# Side-chain swaps in a nanobody against a bacterial VOC domain protein

The target is a bacterial VOC domain-containing protein, possibly one domain of a longer chain. Its site combines helices, strands and loops rich in acidic residues.

Target sequence: MKIEHIALWTKDIERLKGFYIKYFDATANLKYENKTKRFESYFLSFDSGCRLEIMQKSSIPDNKNDSIEEYIGLIHFAISVGEKGAVDSLTELLRSDGYTIISEPRTTGDGYYESVVLDPDENRIEITI

Starting nanobody: QLQLVESGGGLVQPGGSLRLSCEASGFTYILGMIYWYRQAPGKQRELVAFILLAGLALYADSVKGRFTISRDNAKNTVYLQMNSLRPEDTAIYYCAKRNGGSRSGDKYWGKGTPVTVSS

Backbone model:
Amino acid sequence: MKIEHIALWTKDIERLKGFYIKYFDATANLKYENKTKRFESYFLSFDSGCRLEIMQKSSIPDNKNDSIEEYIGLIHFAISVGEKGAVDSLTELLRSDGYTIISEPRTTGDGYYESVVLDPDENRIEITI
Amino acid sequence: QLQLVESGGGLVQPGGSLRLSCEASGFTYILGMIYWYRQAPGKQRELVAFILLAGLALYADSVKGRFTISRDNAKNTVYLQMNSLRPEDTAIYYCAKRNGGSRSGDKYWGKGTPVTVSS
């Protein structure tokens, strides 16, 4: 068994798609649309691992989670960029482009090198080696 | 099997320019993220620049403003334009592609192209 994908609701599917394509090397499939339900989705693929499904539906209310406070449940997903210098450079680019850096690049207690940023819908992305 | 072939290295005087090429073959058509590394004698291999499929380019601080990475996806080729070269840029330059599914940093490597900056 494997995790085949995880899914996100978004306020602006084209903006979120563009973000993952621009900064994280994602590729998108053809958009799925259900015009009767006002529903749209993409699957975003990476070099390997599970896919990211991004979805938009006009009836979905705003996120009630706090981007700073942590709660029981999903907290982040990690994207590996394969190199310590890539973690540093991508984090700095995201900062300079106006994105929030939640955690600065550092070596974790288990020996990974990573930062944490927010995507356009305030989901936590762990950028790791 | 993916193969990466670097070219364009040579001997150049300080302040000169070189353009390196990394040509990929033996793969699926979408190449994705490509790295340029260099290794000076007696030094560890270091990241120089990398470029994403959509053309986002990122650089090590030591080369910012002097080096430009670019790609031509129709030719499956990535370039490293090196301007204002310094003696400390002397190294063997490698392009690399991440081995899909690896989290340990395994990469496909080219054989490298030597660059010497000397007066």

Nothing here was measured in a laboratory: the structures are predicted, and each outcome is a computed judgment of the interface. Residues are numbered sequentially along each chain, without an antibody numbering scheme. Swapped residues always belong to the binder, and each candidate is built from the best design so far, the current lead, and compared with it.

1. Tyr35→Asn shortens a CDR1 residue that hydrogen-bonds to the backbone of target Val81. The candidate is predicted to bind worse. No reliable pose emerges, but asparagine is probably too short to make the same bond.

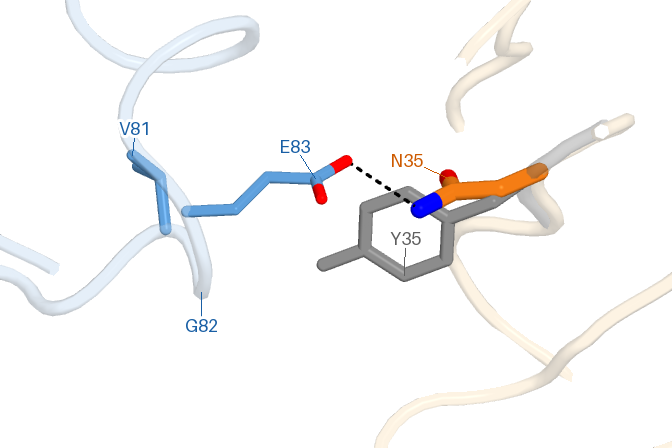
Tyr35→Asn beside target Val81, Gly82 and Glu83, with the old side chain gray, the new one orange and target residues blue. These views use one predicted model apiece and draw its polar contacts as dashes; the discussion ignores those that don't recur across predictions.

2. Gly100→Pro replaces a CDR3 glycine that grazes target Ser48. This swap is expected to help greatly, and the candidate becomes the current lead. Proline rests against target Asp47 and makes a backbone hydrogen bond to Ser48, while binder Arg98 trades its hydrogen bonds to target Ser80 for a salt bridge with Asp47. The ring may stiffen the loop in a suitable shape.

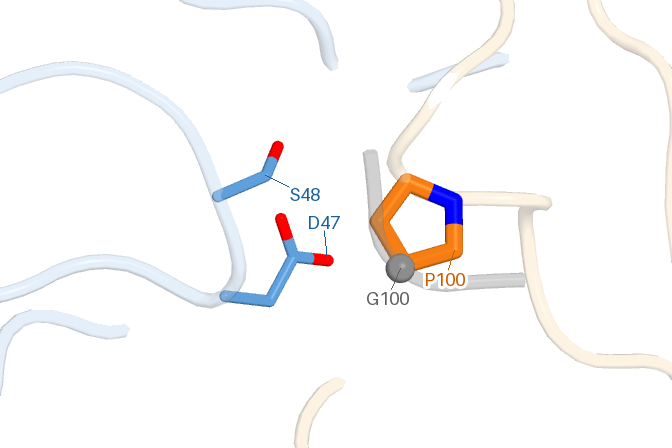
Gly100→Pro beside target Asp47 and Ser48.

3. Leu58→Phe enlarges a CDR2 residue lying against target Ser89 and Leu93. Predicted binding is about the same, so the current lead stands. Phenylalanine meets the same helix residues, apparently adding little to what leucine offers.

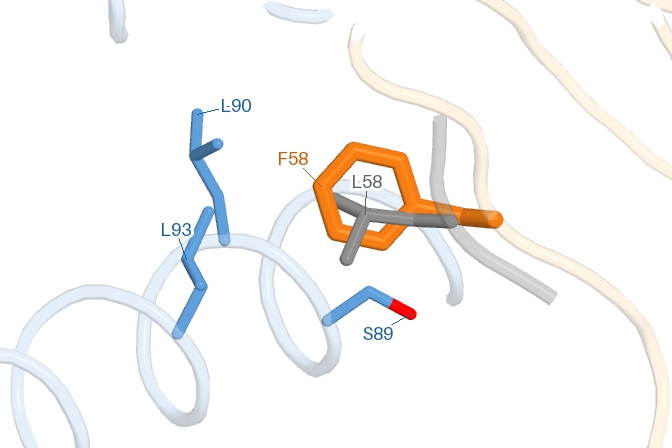
Leu58→Phe beside target Ser89, Leu90 and Leu93.

4. Leu52→Val, Ser104→Asn and Gly105→Asn come together. Leu52, in CDR2, sits against target Tyr23 and Asp25; Ser104 has no steady partner, and Gly105 brushes target Gly82. The candidate is predicted to bind far worse and cannot be placed reliably. Valine may lack leucine's reach, though either asparagine could also disturb CDR3.

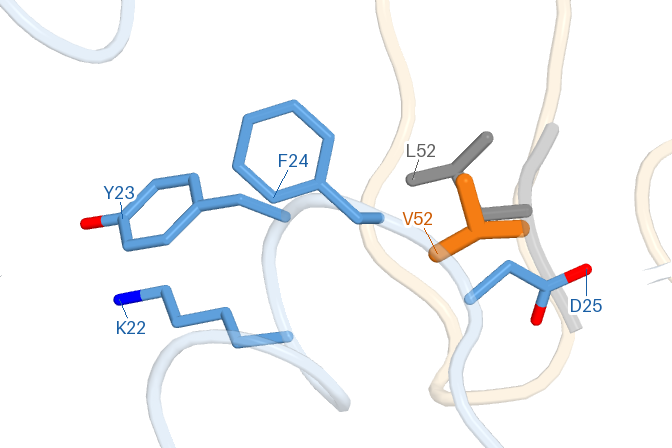
Leu52→Val beside target Tyr23 and Asp25.

5. Gly32→Arg joins Leu58→Phe and Ser104→Gly. Beforehand, Gly32 in CDR1 skims target Asp25, Leu58 meets target Ser89 and Leu93, and Ser104 lacks a lasting contact. Together the swaps are expected to help, and all enter the current lead. Arg32 hydrogen-bonds to target Thr27 and the Asp25 backbone and lies along Phe46 and Asp47. Phe58 adds target Leu90, and Gly104 grazes target Ile129. Arginine's reach across neighboring loops is a plausible cause, but it is not tested alone.

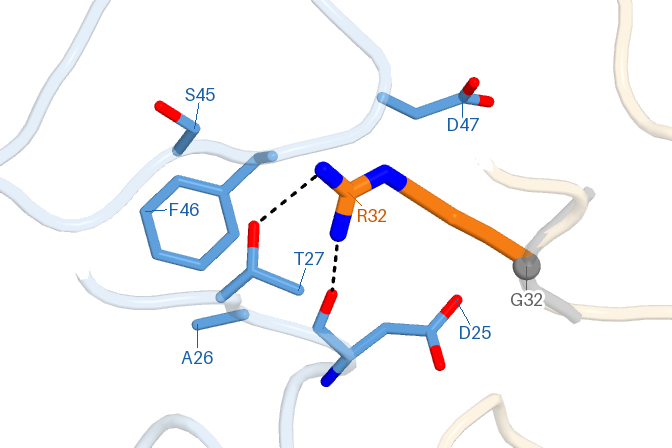
Gly32→Arg beside target Asp25, Thr27, Phe46 and Asp47.

6. Leu52→Ile moves the branch point of the side chain touching target Tyr23 and Asp25. The swap is expected to hurt. Isoleucine keeps both partners, so the contacts offer no clear explanation; branching nearer the backbone may fit less well.

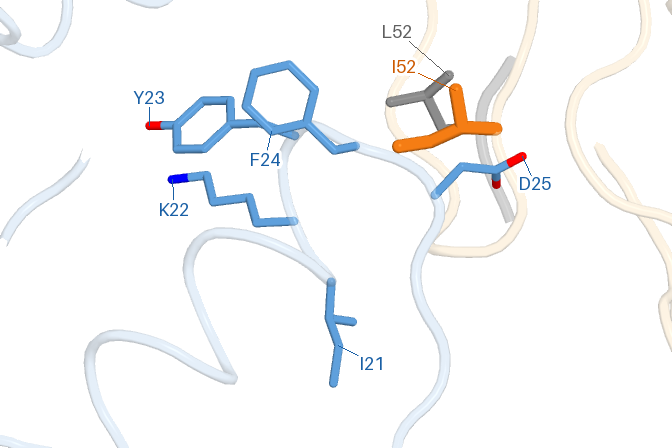
Leu52→Ile beside target Ile21, Tyr23 and Asp25.

7. Leu52→Arg, Pro100→Tyr and Gly104→Lys replace, respectively, contacts with target Tyr23 and Asp25, with Asp47, and faintly with Ile129. This candidate is predicted to bind much worse. Arg52 leaves target Tyr23 and bonds to the Val81 backbone, Tyr100 meets target Asp47 and Ser48, and Lys104 bonds to the target's Ile129 backbone. Binder Met33, Tyr35 and Tyr37 lose their original hydrogen bonds, suggesting that the new contacts come at the expense of the established fit.

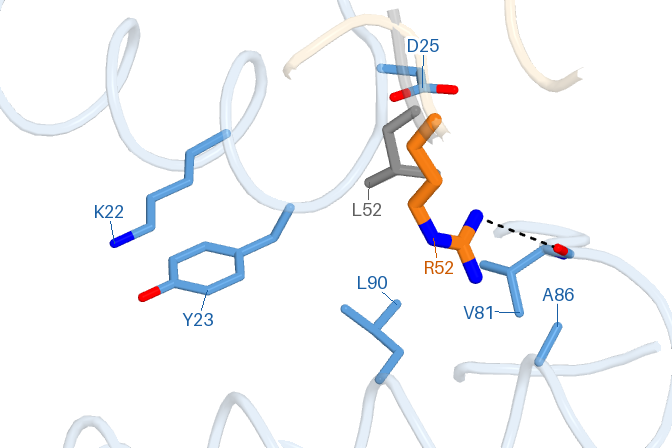
Leu52→Arg beside target Tyr23, Asp25 and Val81.

8. Arg103→Ser removes a CDR3 side chain that forms salt bridges with target Glu114 and Glu126, hydrogen-bonds to Thr128 and leans on Tyr112. Predicted binding hardly changes, and arginine stays. Serine finds no steady partner, so these contacts seem dispensable, perhaps because water competes for exposed charges.

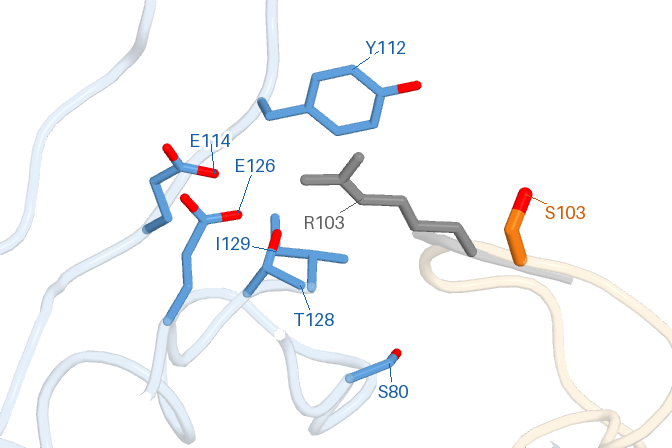
Arg103→Ser beside target Tyr112, Glu114, Glu126 and Thr128.

9. Tyr35→Ser, Leu52→Lys and Leu56→Lys alter CDR1 and CDR2. Tyr35 touches target Val81 and Glu83, Leu52 target Tyr23 and Asp25, and Leu56 target Leu93. The combination is expected to hurt badly, and its pose is uncertain. Losing tyrosine's reach and placing charges against hydrophobic surface could both contribute.

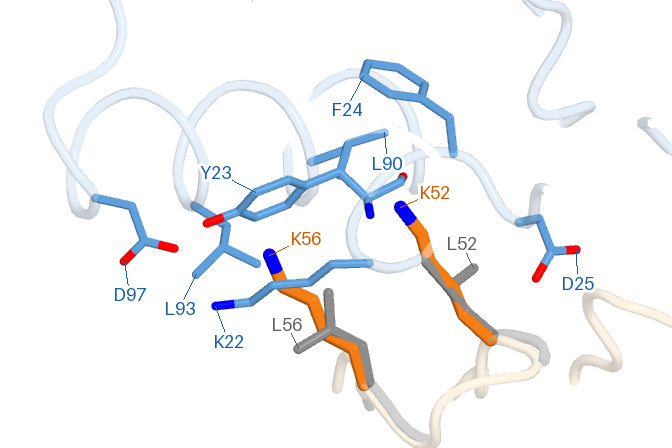
Leu52→Lys and Leu56→Lys, laid onto the earlier design's pose, beside target Tyr23, Asp25 and Leu93.

10. Gly105→Thr adds a side chain where CDR3 brushes target Gly82. The predicted effect is neutral, and glycine is kept. Threonine makes equally light contact, and binder Lys107 loses a salt bridge to target Glu83 at no apparent cost.

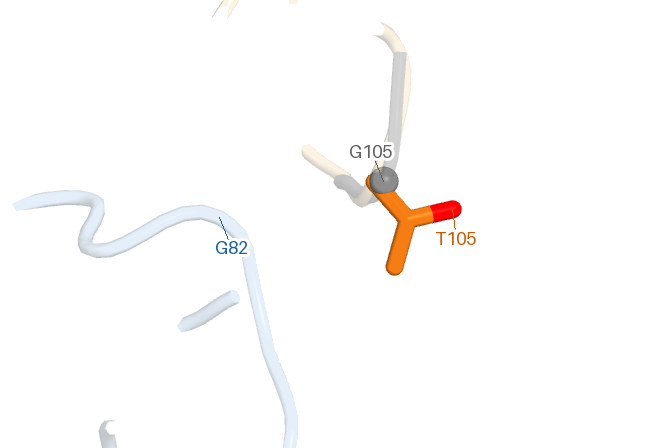
Gly105→Thr beside target Gly82.

11. Arg98→Leu, Arg103→Ser and Gly104→Ser all fall in CDR3. Arg98 pairs with target Asp47 and lies against Ser80 and Gly82; Arg103 engages the target strands around Glu114, and Gly104 grazes target Ile129. The candidate is predicted to bind about as well, leaving the current lead in place. Leu98 retains only target Gly82 and neither serine holds a contact, which suggests that neither arginine is essential.

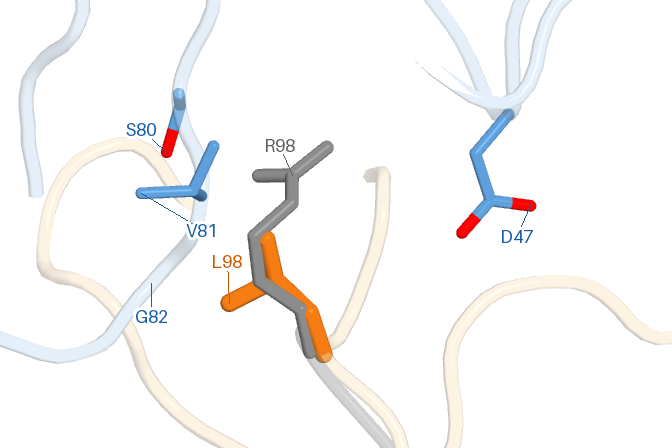
Arg98→Leu beside target Asp47, Ser80 and Gly82.

12. Leu53→Tyr accompanies Phe58→His and Gly104→Ile. Leu53 bonds through its backbone to target Asp25, Phe58 covers target Ser89, Leu90 and Leu93, and Gly104 skims target Ile129. Far worse binding is predicted, with no dependable pose. Polar histidine may suit the target's leucines poorly, although added bulk at the other positions could matter too.

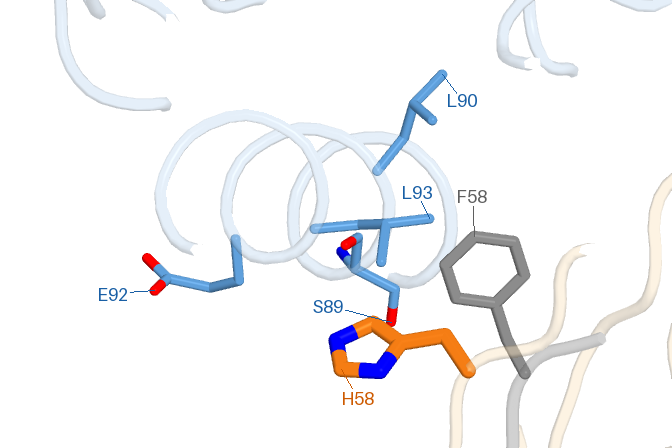
Phe58→His beside target Ser89, Leu90 and Leu93.

13. Leu52→Phe, Lys97→Leu and Gly105→Arg change the contact with target Tyr23 and Asp25, a CDR3 salt bridge to target Asp47, and a light touch on target Gly82. The set is expected to hurt greatly. Phe52 keeps leucine's partners, but Leu97 and Arg105 have no steady ones, and binder Met33 loses its bond to target Asp25. The missing salt bridge is one likely contributor.

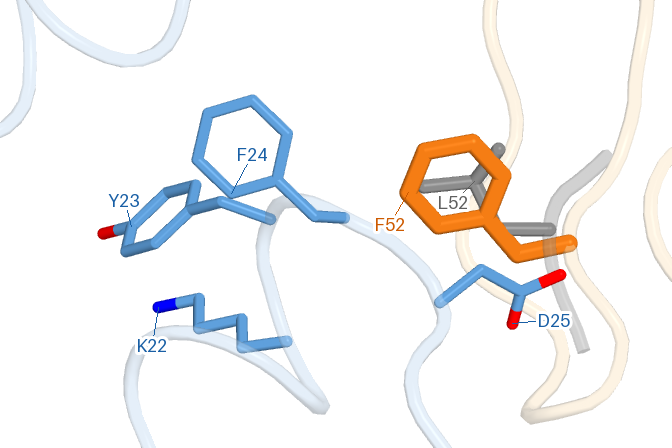
Leu52→Phe beside target Tyr23 and Asp25.

14. Ala54→Trp, Leu56→Ile and Arg98→Thr are combined. Ala54 grazes target Ile21, Leu56 touches target Leu93, and Arg98 engages target Asp47, Ser80 and Gly82. Predicted binding stays level, and the swaps are not kept. Trp54 and Thr98 make only glancing contacts, while Ile56 meets target Lys22 and Leu93. Binder Arg32 gains a salt bridge to target Asp47, possibly compensating for Arg98.

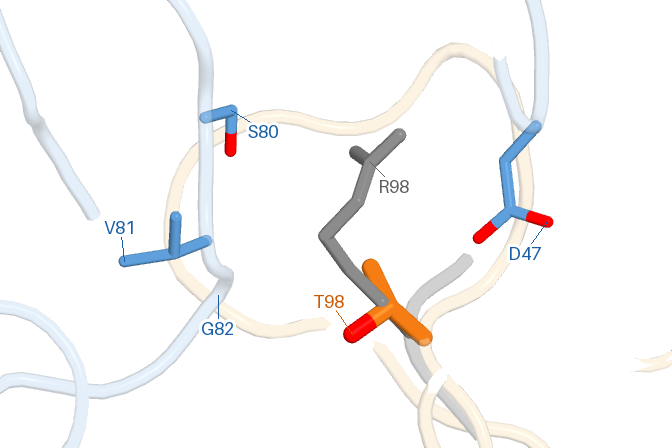
Arg98→Thr beside target Asp47, Ser80 and Gly82.

15. Leu53→Gln, Lys97→Glu and Pro100→Ala affect a residue whose backbone bonds to target Asp25 and two that contact target Asp47. The candidate is predicted to bind far worse. Gln53 preserves the backbone bond, but Glu97 has no steady partner and Ala100 only brushes the target. Repulsion between Glu97 and target Asp47, a looser CDR3, or both may be responsible.

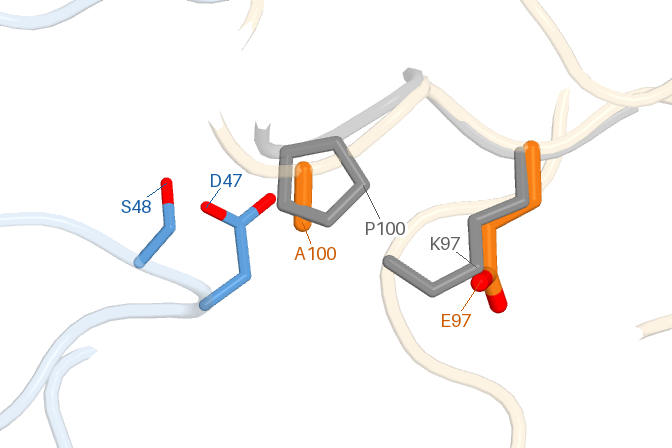
Pro100→Ala and Lys97→Glu beside target Asp47 and Ser48.

16. Phe58→Leu restores the starting residue opposite target Ser89, Leu90 and Leu93. The swap is expected to help and joins the current lead. Leucine keeps those partners, and binder Leu56 regains target Tyr23, perhaps because it is less crowded. The opposite swap was neutral in candidate 3, so this preference seems to depend on the surrounding sequence.

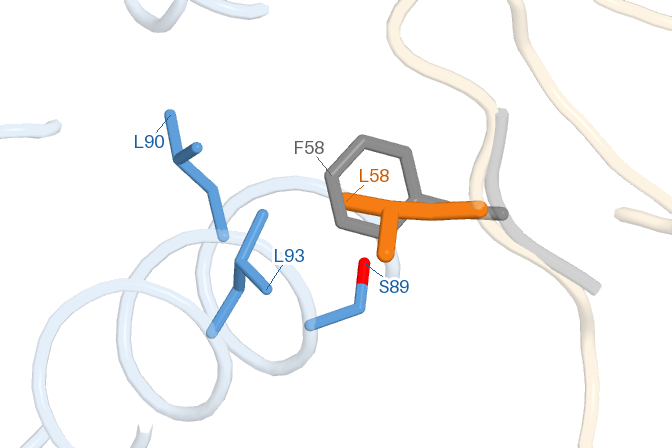
Phe58→Leu beside target Ser89, Leu90 and Leu93.

Candidate 16 is the best design overall and is predicted to bind far better than the start. It carries Gly32→Arg, Gly100→Pro and Ser104→Gly.

Final nanobody: QLQLVESGGGLVQPGGSLRLSCEASGFTYILRMIYWYRQAPGKQRELVAFILLAGLALYADSVKGRFTISRDNAKNTVYLQMNSLRPEDTAIYYCAKRNPGSRGGDKYWGKGTPVTVSS

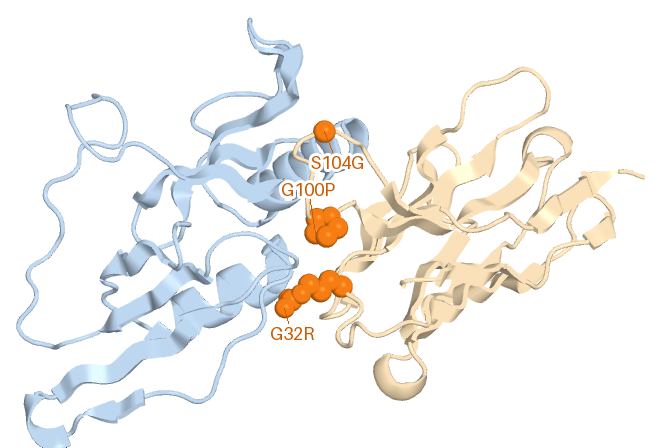
The final complex, with the target pale blue, the binder pale orange and side chains that differ from the start as orange spheres.

Against this target, the predictions favor a hydrophobic CDR2, with binder leucines at 52, 56 and 58 covering target Tyr23, Leu90 and Leu93. Position 52 appears sensitive to shape, since even isoleucine is expected to hurt. Beside this patch, they favor Tyr35 reaching the target's Val81 backbone, while the backbones of binder Met33 and Leu53 hold target Asp25.

Around target Asp47, the predictions favor a rigid Pro100 and long, positive side chains at binder positions 32 and 97. Proline's benefit is seen alone, whereas support for Arg32 and Lys97 comes from combined swaps. Binder Arg98 and Arg103 appear replaceable despite their modelled contacts. The predictions argue against shortening Tyr35 or reshaping Leu52 and, less directly, against polar or charged residues on the hydrophobic patch or a negative charge facing target Asp47.